# Mutating a nanobody against an HNH domain protein

The target is an HNH domain-containing protein from Microbacteriaceae: MAGRDKSTKARQFRADMKAIWQAINQACGICGQATIDWDAPPNQPDSFELDHIHPLVRRPDLEFEPSNVRPSHHRCNRSRGAGRPMAVVGETSEAW

The starting nanobody, numbered sequentially like the target: EVQLVESGGGLVQAGGSLRLSCVASGINIRTNAMAWYRQPPGNERDWVATIKGDTIVYADSVKGRFTVSRDNAKNTLYLQMNSLEPEDTATYYCWDFDAIIWGQGTLVTVSS

Computed backbone of the complex, before any changes:
């Protein structure tokens, strides 16, 4: 029922996290620089992206967990490579 | 090693006050972005307030009733909670945006 409107929940979660991070000008979680352009349109190099620390394909249960998200530059998010394949299992499969 | 330890939770009557502490080690609470979150029973964690440097931001539901402060000498973050309501019942967590770490939480129960 309420949980089935996942796209609305995802949009609200993203907006809530963005507002929190923007208020403190939080640094990009990938490069560490506090240079995210919070007002830029999407897909600009410095535009804001919500980055899931454990990717959704591996941990869908953490999609809306505040400890599993960080802000990032679009360019940093785009350049982030895939993690190691299956060699990391259980606890270590999500460590890097 | 980075660690956050919350304390000060307990049972309090509606209208009462309580002060929570979060003792940090392995990080510098003065420079890091820190927050309080809470998790009501059977619900997800809700943001309460954030502090970084001189900037403090509160959720609307607690504004005017809760105050965040810190003691840099003790590397401790505080949450002063006044005019408590039963809806404030939750486990309260300290969070560090930069270290990506939670504390283990402290339970606050507000009885009507």
């Amino acid at each position: 029922m309420a949980g089935r409107d996942k796209s609305t929940k995802a949009r609200q979660f993203r907006a809530d996290m963005k507002a929190i991070w923007q208020a403190i000008n939080q640094a990009c979680g990938i490069c560490g620089q506090a240079t995210i352009d919070w007002d830029a349109p999407p897909n600009q190099p410095d535009s804001f992206e919500l980055d899931h620390i454990h990717p959704l394909v591996r941990r869908p249960d953490l999609e809306f967990e505040p400890s599993n998200v960080r802000p990032s530059h679009h360019r940093c998010n785009r350049s982030r490579g895939a993690g190691r394949p299956m060699a990391v299992v259980g606890e270590t499969s999500e460590a890097w | 090693e980075v660690q956050l330890v919350e304390s000060g939770g307990g049972l309090v009557q509606a209208g009462g006050s309580l002060r929570l502490s979060c003792v940090a080690s392995g990080i510098n609470i003065r420079t890091n972005a820190m927050a309080w979150y809470r998790q009501p029973p059977g619900n997800e964690r809700d943001w309460v307030a954030t502090i970084k440097g001189d900037t403090i931001v509160y959720a609307d539901s607690v504004k005017g009733r809760f105050t965040v402060s810190r003691d840099n000498a003790k590397n401790t973050l505080y949450l002063q909670m006044n005019s408590l309501e039963p809806e404030d019942t939750a486990t309260y967590y300290c969070w560090d945006f930069d270290a990506i770490i939670w504390g283990q939480g402290t339970l606050v129960t507000v009885s009507s």

All structures and outcomes here come from computation, with no affinities measured.

## 1. K52→P and D98→N

With K52→P and D98→N in the binder, predicted binding worsens sharply. In the parent, K52 of CDR2 rests against target I24, and D98 of CDR3 hydrogen-bonds to target Q26. The mutant has no reliable pose. Proline may distort the loop, though losing aspartate's charge could also matter.

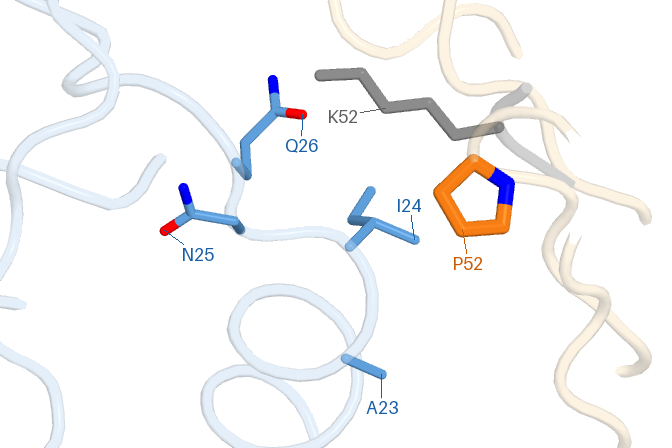
K52→P overlaid on the parent's pose near target I24 and Q26, with the old side chain gray, the new one orange and target residues blue. Each close-up shows one of several predicted models, with close polar atoms joined by dashes; a bond that most other predictions lack is treated as absent in the text.

## 2. A33→L and K52→P

A33→L and K52→P leave the binder's predicted hold far looser than the parent's. A33, in CDR1, only grazes target I24 and Q26, and no dependable pose shows whether leucine fits there. The recurring proline is a suspect, since it removes the long side chain lying against I24.

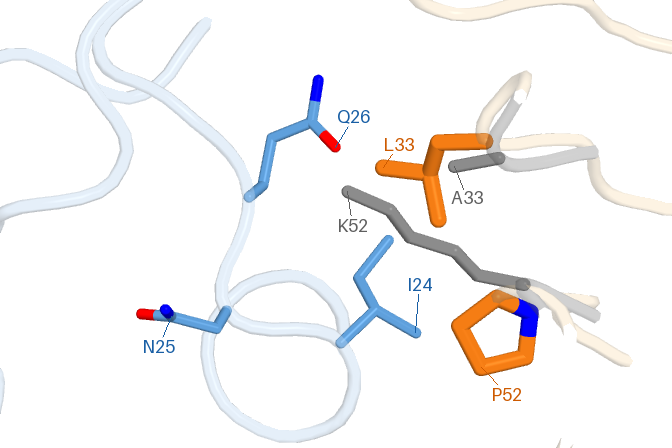
A33→L and K52→P overlaid on the parent's pose near target I24, N25 and Q26.

## 3. I29→V and F97→M

After I29→V and F97→M, binding is expected to improve. CDR1 position 29 makes no lasting contact either way. In CDR3, F97 touches target I20, W21 and I24, while methionine keeps only I24. However, binder T50, W95 and I100 gain contacts with target I20, P66 and S67, respectively. A flexible side chain may let its neighbours settle closer. This mutant becomes the parent.

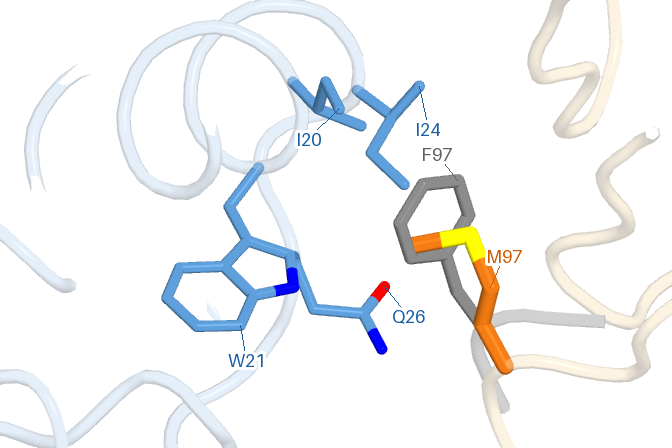
F97→M beside target I20, W21, I24 and Q26.

## 4. I56→T and I100→K

The prediction for I56→T with I100→K is stronger binding. CDR2 position 56 stays out of steady contact, and CDR3 position 100 still leans on target S67. Both polar replacements may suit partly exposed sites.

The pose shifts: binder D46 forms a salt bridge with target K9, W47 reaches target D16, and T55 meets target A23. In exchange, binder T50 leaves target I24, and D98 and W102 lose their hydrogen bonds to target Q26 and S67. Both mutations carry forward.

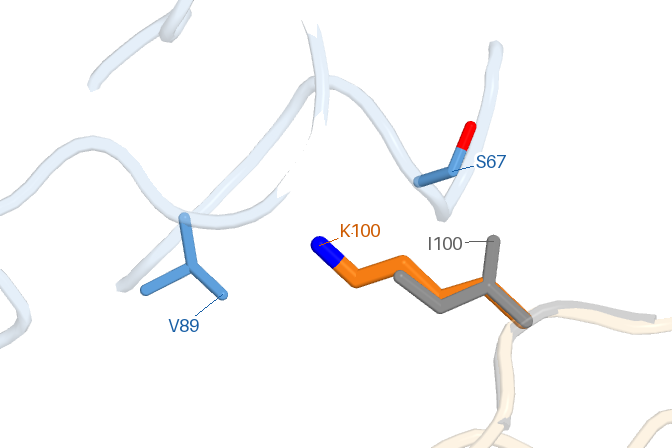
I100→K near target S67 and V89, with the old binder overlaid on the new pose.

## 5. T50→I and T55→S

T50→I and T55→S greatly loosen the modelled grip. The parent's two CDR2 threonines sit against target I20 and A23, on one helix. Isoleucine adds bulk and drops a hydroxyl, while serine drops a methyl. Either could spoil the fit, and no convincing pose emerges.

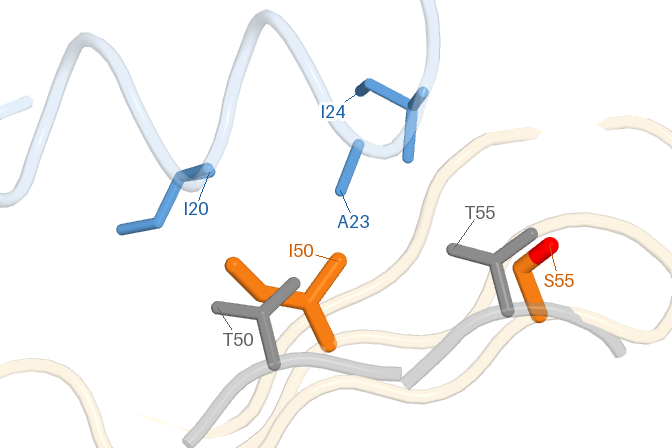
T50→I and T55→S near target I20, A23 and I24.

## 6. A33→V and M34→L

Following A33→V and M34→L in CDR1, computed binding improves. The parent's A33 has no stable contact, but valine reaches target I24, plausibly filling a small hydrophobic gap. Position 34 stays off the interface, though it could act through the fold. This is the new parent.

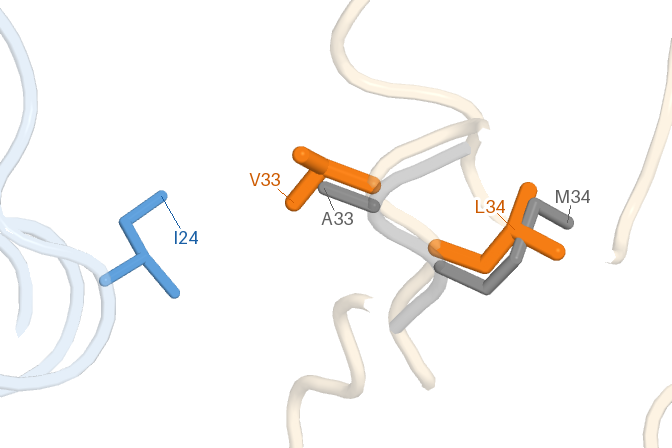
A33→V and M34→L with target I24.

## 7. T50→I and W95→Y

For T50→I with W95→Y, the forecast is much weaker binding. Isoleucine still meets target I20. In CDR3, tryptophan spans target P66 and S67, whereas the smaller tyrosine keeps only S67. Binder V33 loses target I24, and framework R45 and D46 release target K9. New contacts, including a salt bridge from binder E44 to K9, apparently fail to compensate.

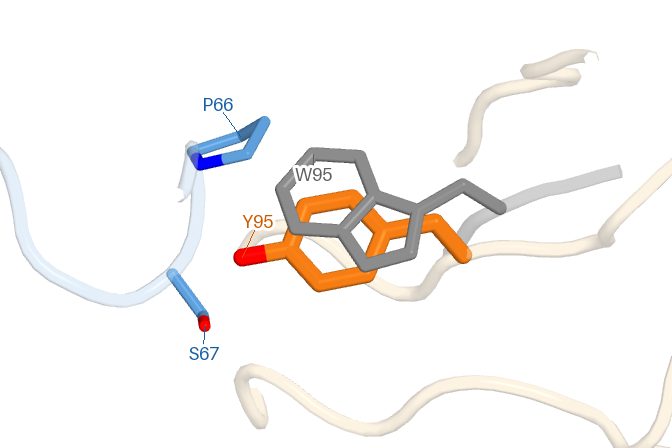
W95→Y beside target P66 and S67.

## 8. T50→N and M97→I

T50→N and M97→I leave the predicted hold far weaker, without a trustworthy pose. The parent's residues contact target I20 and I24, respectively. Asparagine's amide may suit that greasy surface poorly, and branched isoleucine lacks methionine's reach.

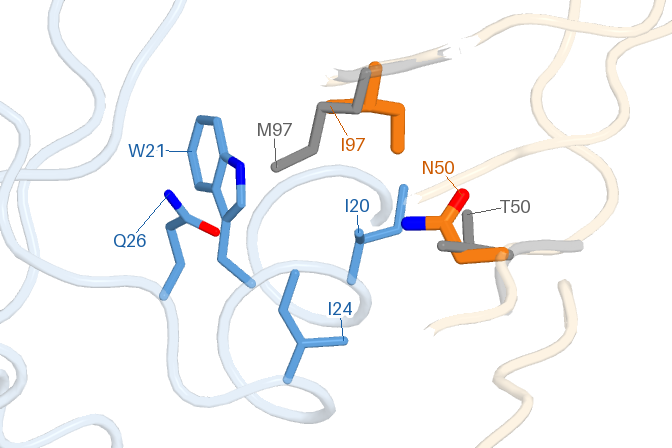
M97→I and T50→N overlaid on the parent's pose near target I20, W21, I24 and Q26.

## 9. V33→A and G53→R

After V33→A and G53→R, expected binding drops steeply. Back at alanine, position 33 only brushes target I24. CDR2 position 53 has no steady contact with either residue, so the contacts may not explain the whole drop. Replacing glycine could strain the loop.

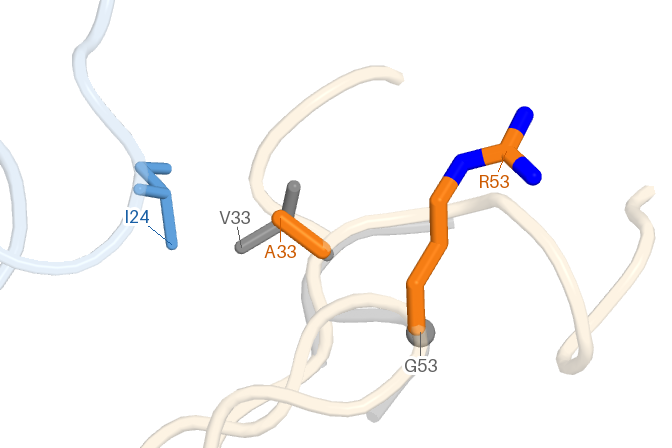
V33→A and G53→R with target I24.

## 10. T50→V and M97→L

The predicted verdict on T50→V with M97→L is much poorer binding. Valine retains target I20, but leucine trades methionine's packing on target I24 for glancing contacts. Binder K52 gains a hydrogen bond to the I24 backbone, while R45 and D46 lose target K9 and T55 loses target A23. Valine is about threonine's size, so bulk alone is unlikely to explain the results at position 50.

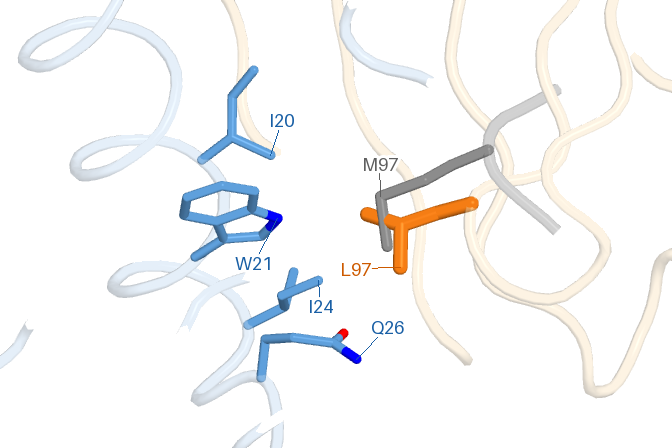
M97→L beside target I20, W21, I24 and Q26.

## 11. V33→A and K100→L

V33→A and K100→L loosen the modelled hold. Alanine again skims target I24, and leucine only grazes target S67, where lysine packs. The pose shifts, restoring some earlier contacts, including binder D98 with target Q26. However, binder R45 and D46 leave target K9, and W47 leaves target D16, which seems a poor exchange.

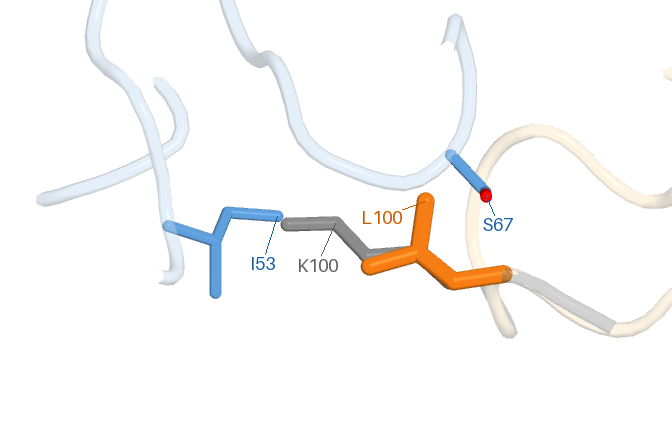
K100→L near target I53 and S67, with the old binder overlaid on the new pose.

## 12. K52→Y and V57→I

With K52→Y and V57→I in CDR2, computed binding falls heavily and the pose becomes uncertain. The parent's K52 lies against target I24, and V57 against target A23. A rigid ring may not follow the helix as lysine can, and an extra carbon could crowd A23.

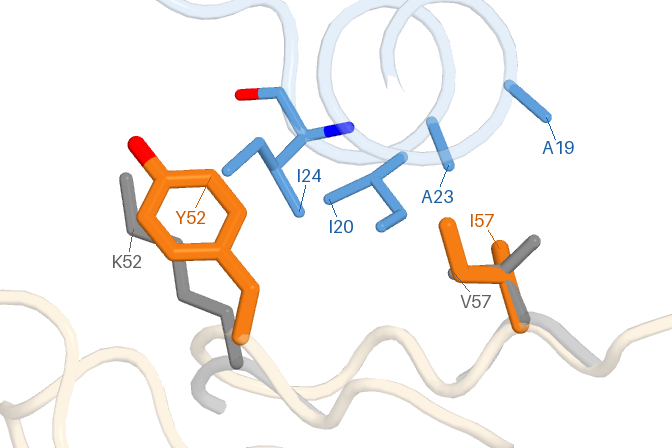
V57→I and K52→Y overlaid on the parent's pose near target A19, I20, A23 and I24.

## 13. T55→L and V57→F

T55→L with V57→F is predicted to bind far worse, with no clear pose. Both of the parent's residues touch target A23. Alanine's tiny side chain lets the helix come close, probably leaving little room for two larger groups.

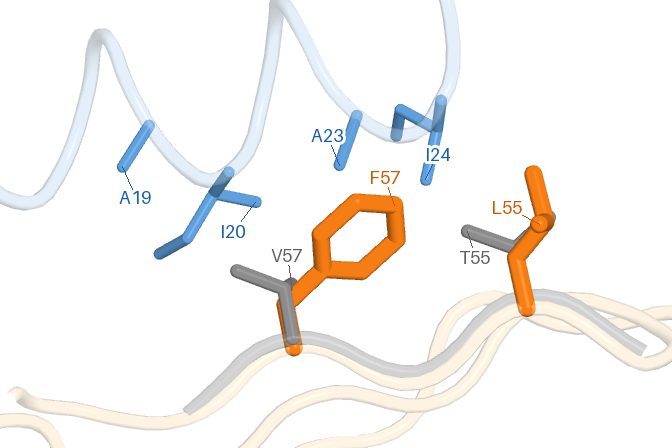
V57→F and T55→L overlaid on the parent's pose near target A19, I20, A23 and I24.

## 14. V33→W and T50→L

V33→W and T50→L make the expected grip much looser. Compact side chains facing target I24 and I20 give way to bigger ones, and no credible pose results. Overfilling is a reasonable guess.

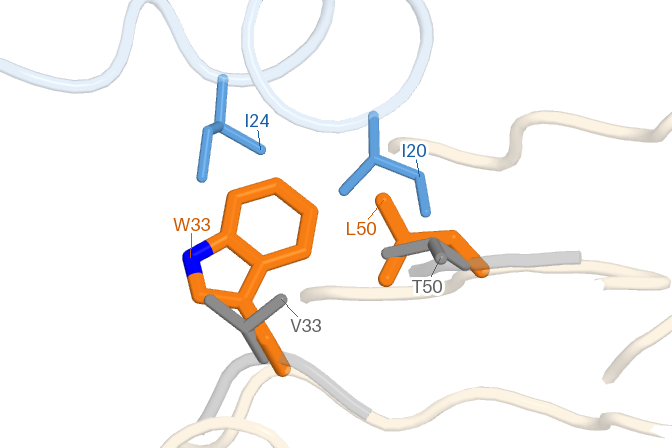
V33→W and T50→L near target I20 and I24.

## 15. T50→W and K52→R

After T50→W and K52→R, predicted binding is greatly reduced. The binder docks differently, with tryptophan spreading from target I20 onto D16 and A19. Arginine abandons lysine's contact with target I24 to touch Q12 and form a salt bridge with D16. These attractive contacts seem to cost the original fit.

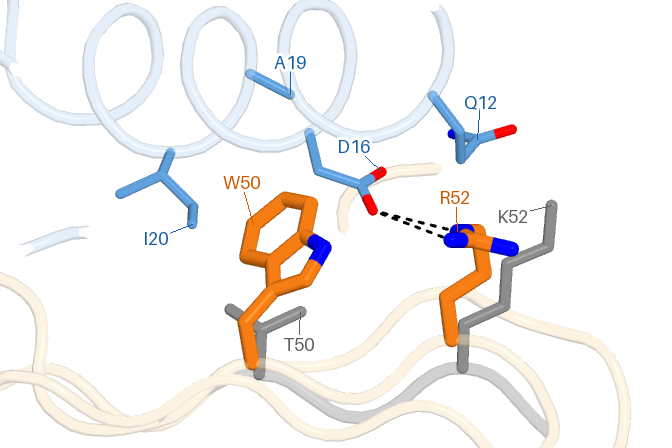
T50→W and K52→R near target Q12, D16, A19 and I20, with the old binder overlaid on the new pose.

## 16. V57→M and M97→K

The computed outcome of V57→M with M97→K is far weaker binding, without a settled pose. Methionine may be too long for valine's spot against target A23, while lysine would put a charge where M97 meets hydrophobic target I24.

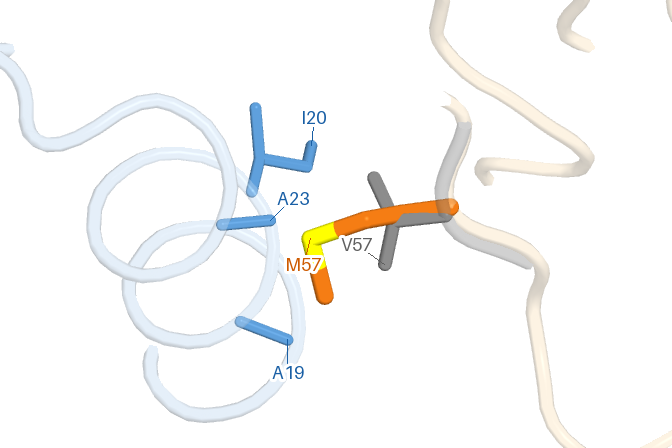
V57→M overlaid on the parent's pose near target A19, I20 and A23.

## What this target wants

The best design is mutant 6, which carries I29→V, A33→V, M34→L, I56→T, F97→M and I100→K. It has a confidently modelled interface and is predicted to bind far better than the starting nanobody.

Its sequence: EVQLVESGGGLVQAGGSLRLSCVASGINVRTNVLAWYRQPPGNERDWVATIKGDTTVYADSVKGRFTVSRDNAKNTLYLQMNSLEPEDTATYYCWDMDAKIWGQGTLVTVSS

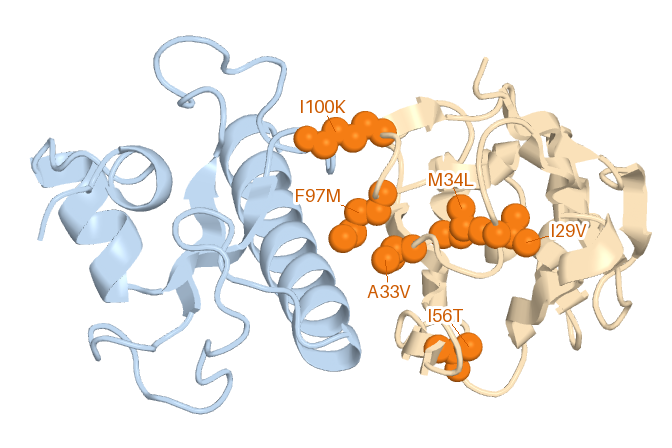
The final complex, with the target pale blue, the binder pale orange and side chains that differ from the start as orange spheres.

Because every mutant changes two positions, individual preferences are inferences. Along the target's helix, the predictions favor a snug, modestly sized surface. Target I24 takes binder V33 and the flexible M97 and K52. Target I20 takes T50 and framework W47, and target A23 takes the compact T55 and V57.

At the target's P66–S67 loop, the models favor aromatic packing from binder Y37, W95 and W102, with K100 alongside. Target K9 suits an acidic partner, D46, supported by a hydrogen bond from the R45 backbone.

The predictions argue against replacing binder T50 or K52, enlarging the residues facing target A23, going smaller or much larger than valine at 33, and putting branched aliphatic or charged side chains at 97. An added salt bridge or hydrogen bond offers little predicted benefit if it disturbs the packing around it.